Nanobody variants against a Pseudomonas winged helix-turn-helix domain

The target is a winged helix-turn-helix domain-containing protein from Pseudomonas, possibly a single domain of a longer chain.

Target sequence: MFGFSYADICLSALTRQVVCNARCVRLKPTGFNMLVFLMENAEQIVSRESLLFNVWGYSFDPGTKILEVQLNYLRKNLVTLQSSIVIQTIRGRGLRLYRSDVR

Starting nanobody: EVQLQESGGGLVQAGGSLRLSCAASGRTFSILAMGWFRQAPGKEREFVAEIFWRHGSTYYADSVKGRFTISRDNAKNTVYLQMNSLKPEDTAVYYCAAAMRGEGGALYWGQGTQVTVSS

A model of the two together, with the target as the first chain:
Amino acid sequence: MFGFSYADICLSALTRQVVCNARCVRLKPTGFNMLVFLMENAEQIVSRESLLFNVWGYSFDPGTKILEVQLNYLRKNLVTLQSSIVIQTIRGRGLRLYRSDVR
Amino acid sequence: EVQLQESGGGLVQAGGSLRLSCAASGRTFSILAMGWFRQAPGKEREFVAEIFWRHGSTYYADSVKGRFTISRDNAKNTVYLQMNSLKPEDTAVYYCAAAMRGEGGALYWGQGTQVTVSS
């Protein structure tokens, strides 16, 4: 009876908690929403435009580093959780969330 | 921009059952998850249960596992909390909550419904 899960991560939307084994962090709202969106599209490449729209509601690219800031935030928290999940930058295409021990 | 309305609270004896409902209106298309918190007198509001809107995945606080069941009817934009084997310590105001997609995302809250379990 777990919430939304992929690989070694489980989420609770109402608490914004992310659990990996015995480790737990509570994410800020924007980072949590980005992680949910990436997990819902796990193993697929998600474009910058799609992320801007689904996480911030933008139909335009503001030309700022808002995506990169949230990406760094998520990567740090995944390290803290010691999760097998990786968010990979696919140059020219977008981001892909996947389990690193599956090739 | 979503409004939540709880119903189904009341007075019940220990061992009894109640079913809470929470209907969402407004921009319900963007709902990520809905669920319930509760707040007893003199205590902090605590998580009870949640259900992810698209996937139907559920999560429960340890104190209610096996006794409470959360479910949803997406067509009616309604979430339900079936509460069985009620105990006096379940006495609280129960709040419906919703998390939304695509926003920097504070929770939306209902007004609360009182559940009182007498011995």
């Amino acid at each position: 009876m777990f919430g939304f899960s992929y690989a070694d991560i489980c989420l609770s939307a109402l608490t914004r908690q992310v659990v990996c084994n015995a480790r737990c962090v509570r994410l800020k709202p924007t980072g949590f929403n980005m992680l949910v969106f990436l997990m819902e599209n796990a193993e697929q490449i998600v474009s910058r435009e799609s992320l801007l729209f689904n996480v911030w509601g933008y139909s335009f690219d503001p030309g700022t580093k808002i995506l990169e800031v949230q990406l760094n935030y998520l990567r740090k928290n995944l390290v803290t959780l010691q999760s097998s999940i990786v968010i990979q930058t696919i140059r020219g295409r977008g981001l892909r969330l996947y389990r690193s021990d599956v090739r | 921009e979503v409004q939540l309305q709880e119903s189904g609270g009341g007075l019940v004896q220990a061992g009894g059952s109640l079913r809470l409902s929470c209907a969402a209106s407004g921009r319900t298309f963007s709902i990520l998850a809905m669920g319930w918190f509760r707040q007893a007198p003199g205590k902090e509001r605590e998580f009870v249960a949640e259900i992810f809107w698209r996937h139907g995945s559920t999560y429960y606080a340890d104190s209610v596992k096996g006794r409470f069941t959360i479910s949803r009817d997406n067509a009616k934009n309604t979430v339900y909390l079936q509460m069985n084997s009620l105990k006096p310590e379940d006495t609280a105001v129960y709040y419906c909550a919703a998390a939304m997609r695509g926003e920097g995302g504070a929770l939306y809250w209902g007004q609360g419904t009182q559940v009182t379990v007498s011995s």

The site spans the target's N-terminal residues M1 to F4, a strand and loop from L11 to R16, and helical surfaces from P29 to N41 and F53 to W56. Numbering is sequential along each chain, not by an antibody scheme, and all mutations are in the nanobody. Every structure and binding outcome here is a computational estimate, and none has been measured. Each variant is built on and compared with the reference, the best design so far, initially the starting nanobody.

1. With G102Q in CDR3, computed binding goes up. The glycine only grazes target N54 to W56, whereas glutamine hydrogen-bonds to the backbone of target F53 and rests against G57. Its long polar side chain probably supplies the reach that glycine lacks. This variant becomes the reference.

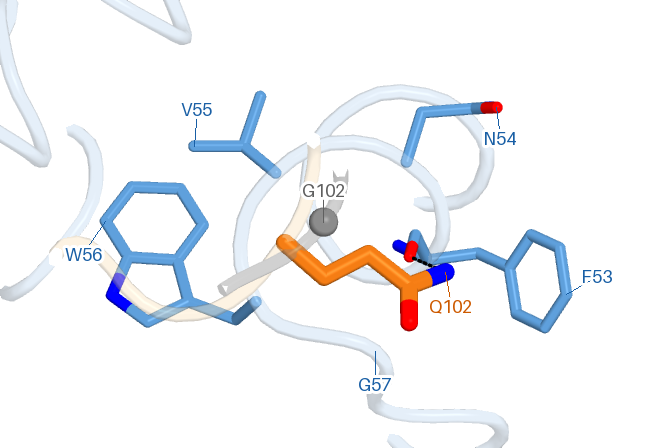
G102Q beside target F53 to G57, with the old side chain in gray, the new in orange and target residues in blue. Here and below, any dashes link polar atoms that lie close in one sampled model; only those that persist from model to model count as bonds in the text.

2. E50T/H55M/R101K/G105I is predicted to be severely damaging, and the reference stays. No reliable pose emerges, so the cause is uncertain. One suspect is the loss of CDR2's E50, which hydrogen-bonds to target S12 and the backbone of A13 and L14; threonine is shorter and uncharged. The nanobody's R101 salt bridge to target E40 is also at stake.

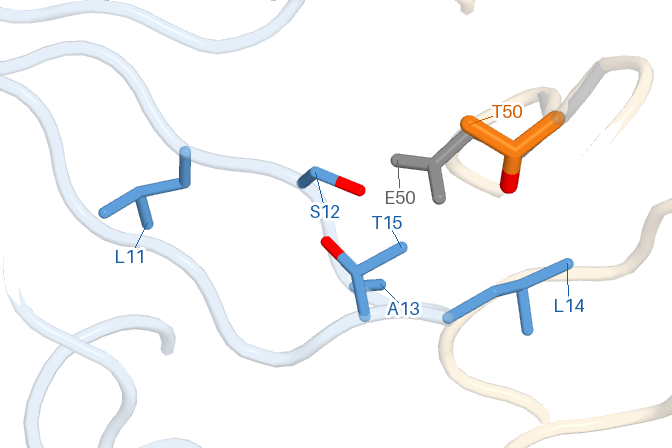
E50T near target L11 to T15, overlaid on the earlier pose.

3. E103N/A106G, both in CDR3, is predicted to stabilize the complex and becomes the reference. Asparagine keeps the glutamate's main-chain hydrogen bond with target V55 and adds packing against W56, perhaps because a shorter, neutral side chain fits there better. Position 106 has no consistent contact before or after, but its contribution cannot be separated out.

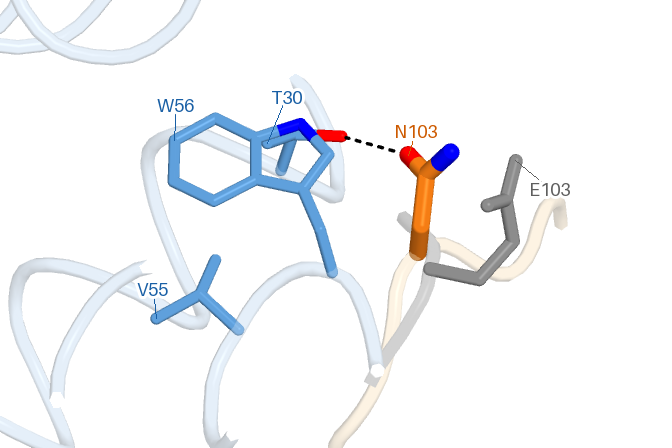
E103N with target T30, V55 and W56.

4. The modelled interaction gets weaker with H55S/G104D, which is dropped. Serine in CDR2 still touches target F4, aspartate gains a hydrogen bond to target T30, and the nanobody's R54 forms a salt bridge with target E40. Its N103 loses the backbone bond to target V55, but the contacts give no clear explanation for the decline.

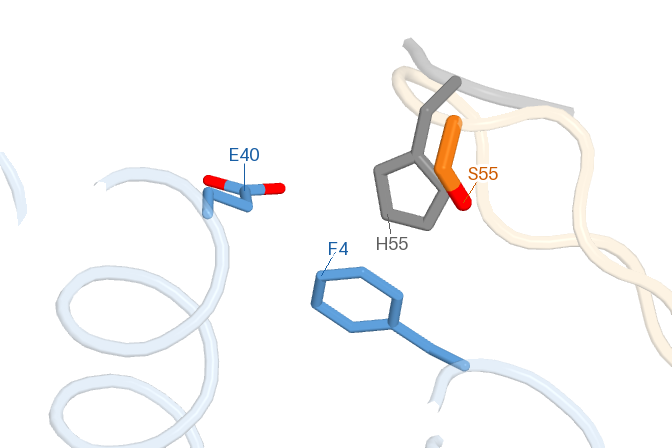
H55S with target F4 and E40.

5. F52I/S57N/G104F is predicted to be deleterious and is not kept. In CDR2, isoleucine loses most of the ring's packing against target F4 and A13, while asparagine adds a hydrogen bond to the backbone of target G3. The new CDR3 phenylalanine reaches target W56, and neighbouring N103 again loses its bond to target V55. No single mutation can be blamed.

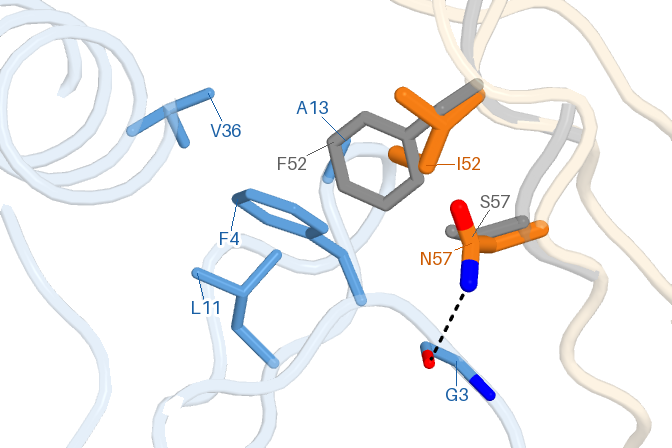
F52I and S57N with target G3, F4, L11, A13 and V36.

6. H55S/R101Y/G104D is predicted to be advantageous and becomes the reference. It differs from variant 4 only by R101Y, so tyrosine makes the difference in this background. Arginine forms a salt bridge with target E40; tyrosine hydrogen-bonds to that residue and also packs against target N33 and F37. A ring with a polar tip seems to suit this partly hydrophobic helix face. The nanobody's N103 bond to target V55 disappears here too, so it is evidently dispensable.

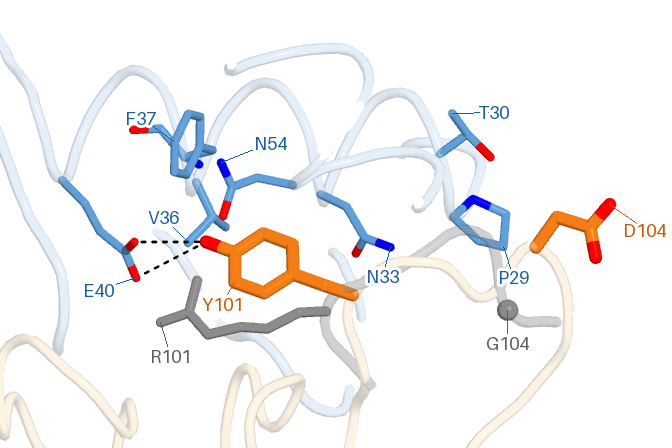
R101Y and G104D with target P29, T30, N33, F37 and E40.

7. For F52I/Y59F/L107F, computed binding is essentially unchanged, as is the reference. Isoleucine keeps only target F4 from the broad patch that phenylalanine covers. Meanwhile, the nanobody's F59 trades target M1 for G3 and S12, and its F107 holds target L14 while reaching R16. These gains may offset the loss.

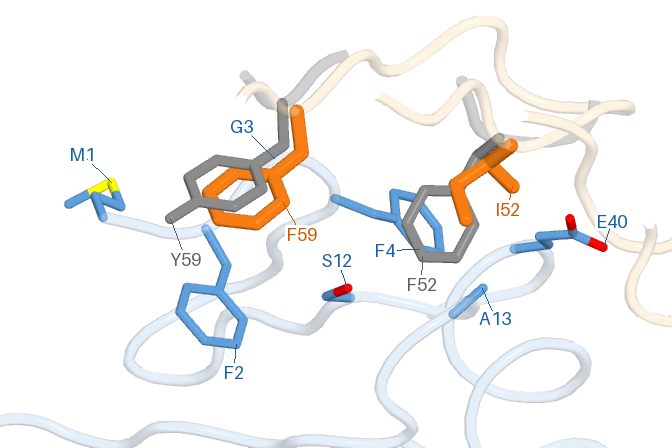
F52I and Y59F with target M1 to F4, S12 and A13.

8. Computed binding goes down with R54T/N103K/G105E, and the reference stands. Threonine in CDR2 still touches target E40 but cannot form arginine's salt bridge. Position 103 loses its backbone hydrogen bond to target N33, and the new glutamate only skims target P29. Either lost polar interaction could contribute.

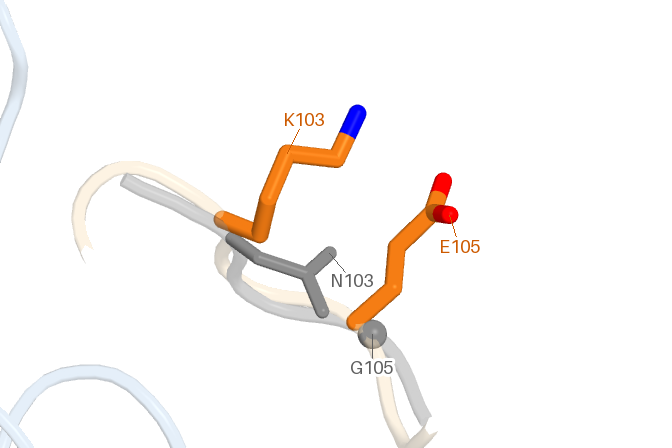
N103K and G105E, with no target residue close enough to be drawn.

9. A33M/Y101S is predicted to destabilize the complex greatly and is discarded. There is no dependable pose to inspect. Serine presumably gives up tyrosine's packing and its reach to target E40, while methionine in CDR1 may crowd target A13 and L14, which the alanine just brushes.

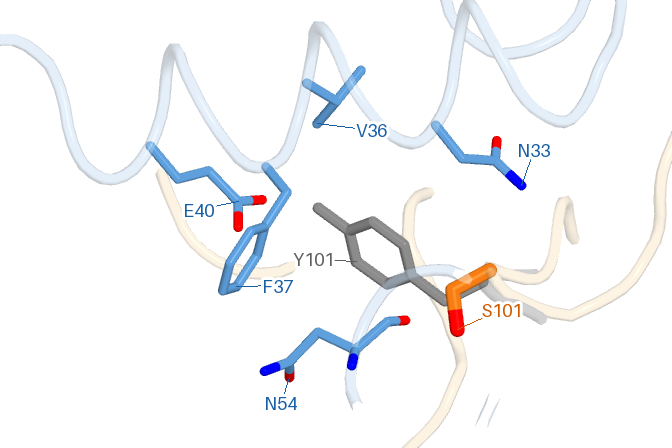
Y101S near target N33, V36, F37 and E40, overlaid on the earlier pose.

10. The modelled interaction gets stronger with S30L/L32I/F52W/W53R, the new reference. Tryptophan at 52 covers target F4, L11, A13 and V36, much as phenylalanine does, and may fill this hydrophobic patch more fully. Isoleucine at 32 touches the target more lightly than leucine, and positions 30 and 53 make no stable contact in either form. The nanobody's F47, Y59 and A99 pick up target T15, S12 and A13, respectively, but the credit belongs to the mutations as a set.

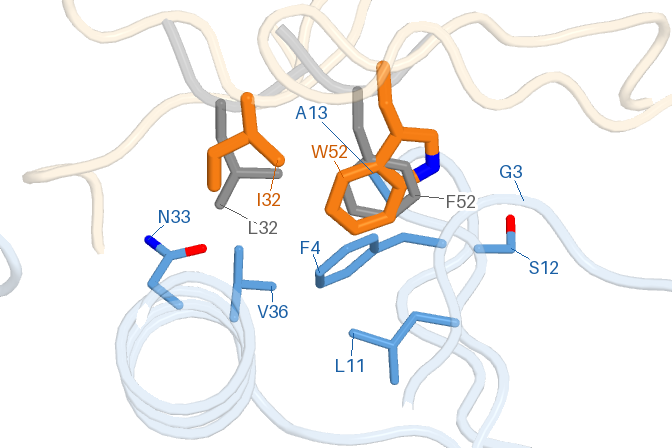
F52W and L32I with target F4, L11, A13, N33 and V36.

11. A33W/A97Y/D104T is predicted to be highly deleterious, yields no trustworthy pose and is set aside. Both alanines lie at the edge of contact with target L14, where large rings may not fit. This is the second bulky replacement at 33 in a variant that fares badly, though neither is tested alone.

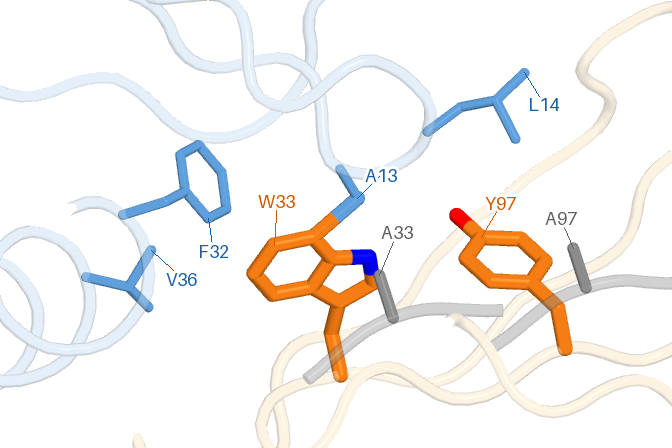
A33W and A97Y with target A13, L14, F32 and V36.

12. With A98P/L107K, computed binding falls sharply and the pose becomes uncertain, so the reference remains. Lysine puts a charge where leucine packs against target L14, and proline could distort the base of CDR3. Either might disrupt the hydrophobic surface around that target residue.

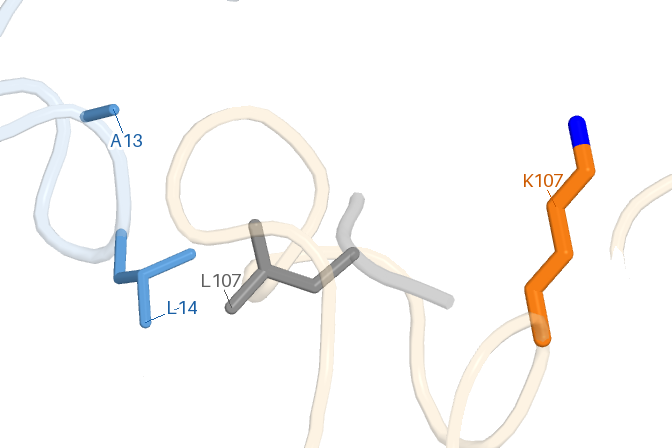
L107K near target A13 and L14, overlaid on the earlier pose.

13. E50K/W52Y/A97I is predicted to be very damaging, with no convincing pose, and is not carried forward. Lysine cannot accept the hydrogen bonds that glutamate likely takes from the backbone of target A13 and L14. Together with variant 2, this suggests that the nanobody's E50 is an anchor, although a smaller ring at 52 and added bulk at 97 may also matter.

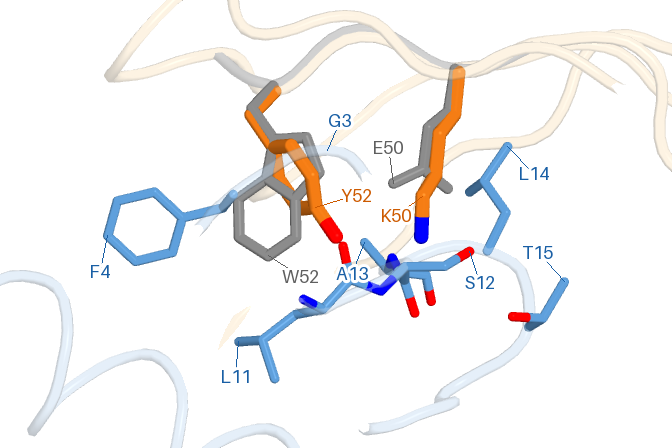
W52Y and E50K near target F4 and L11 to T15, overlaid on the earlier pose.

14. R54V/Y59F is predicted to be neutral, leaving the reference in place. In this reference, arginine merely packs against target E40, and valine does likewise. Phenylalanine loses target M1 but keeps F2 and S12, so the tyrosine hydroxyl appears unnecessary.

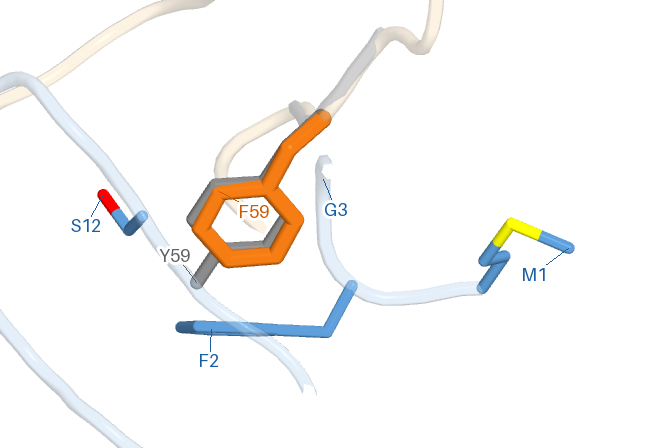
Y59F with target M1, F2, G3 and S12.

15. I32F in CDR1 is predicted to be tolerated, without displacing the reference. The ring turns glancing contacts with target A13, N33 and V36 into real packing and also reaches the target's own F32. The nanobody's S55 loses target F4, however, and the extra packing brings no net predicted gain.

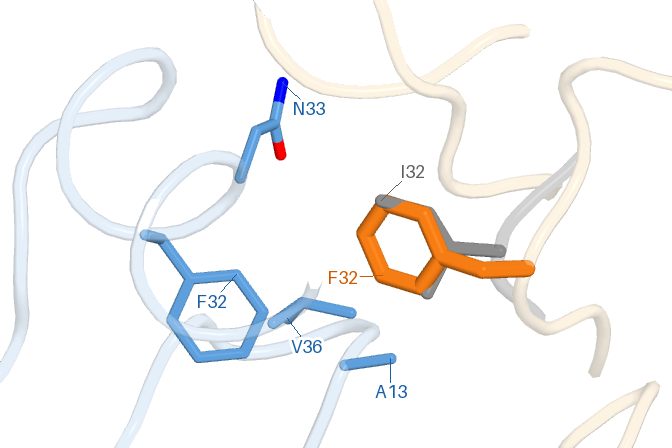
I32F with target A13, F32, N33 and V36.

16. Y59W/A98E/D104L/G105A leaves the modelled interaction about the same, and the reference holds. Tryptophan retains target F2 and S12, leucine settles against target T30, and positions 98 and 105 remain marginal. The nanobody's Y101 loses its packing with target N33. That glutamate is accommodated at 98 suggests this position need not be alanine.

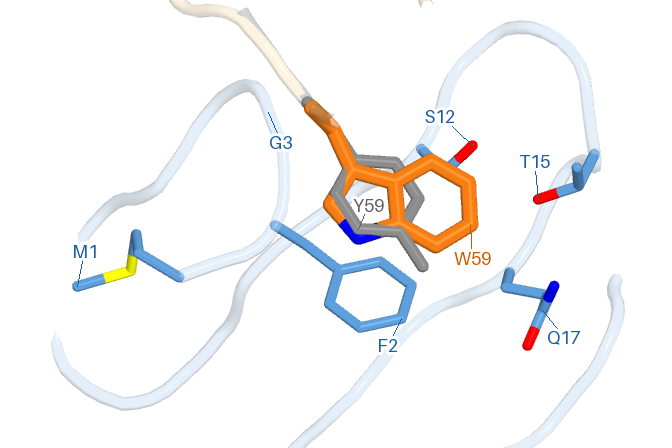
Y59W with target M1, F2, G3 and S12.

The best design is variant 10, carrying S30L/L32I/F52W/W53R/H55S/R101Y/G102Q/E103N/G104D/A106G. Its computed binding is far stronger than the starting nanobody's, and its interface is modelled with confidence.

Final nanobody: EVQLQESGGGLVQAGGSLRLSCAASGRTFLIIAMGWFRQAPGKEREFVAEIWRRSGSTYYADSVKGRFTISRDNAKNTVYLQMNSLKPEDTAVYYCAAAMYQNDGGLYWGQGTQVTVSS

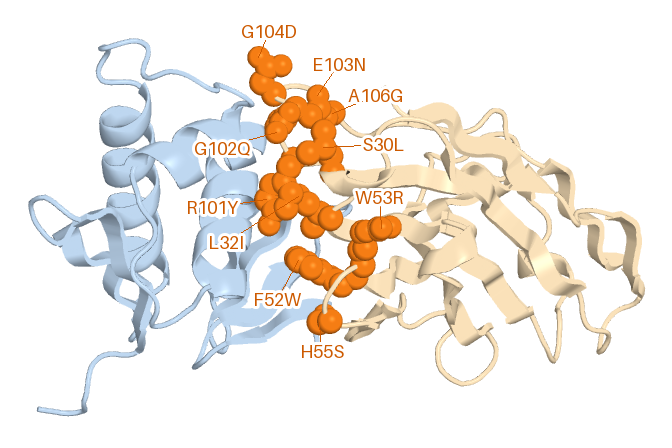
The final complex, with the target in pale blue, the nanobody in pale orange and side chains that differ from the start as orange spheres.

The predictions favor a binder that surrounds target L14 with hydrophobic side chains, here F37, F47 and L107, and hydrogen-bonds to target S12 through L14 with a glutamate at 50. They also favor tyrosine at 101, lying along target N33, V36 and F37 and bonding to E40, and glutamine at 102, reaching the backbone of target F53. These last two choices have the most direct support. Tryptophan at 52 over target F4, L11, A13 and V36, and asparagine at 103 near target N33, belong to improved combinations.

Position 59 accepts any of the aromatic rings tried against target F2, and 32, 54 and 104 allow some variety. The predictions argue against replacing the binder's E50, shrinking its Y101, enlarging its A33 or A97, or introducing proline at 98 or a charge at 107, although each of these warnings comes from variants with several mutations.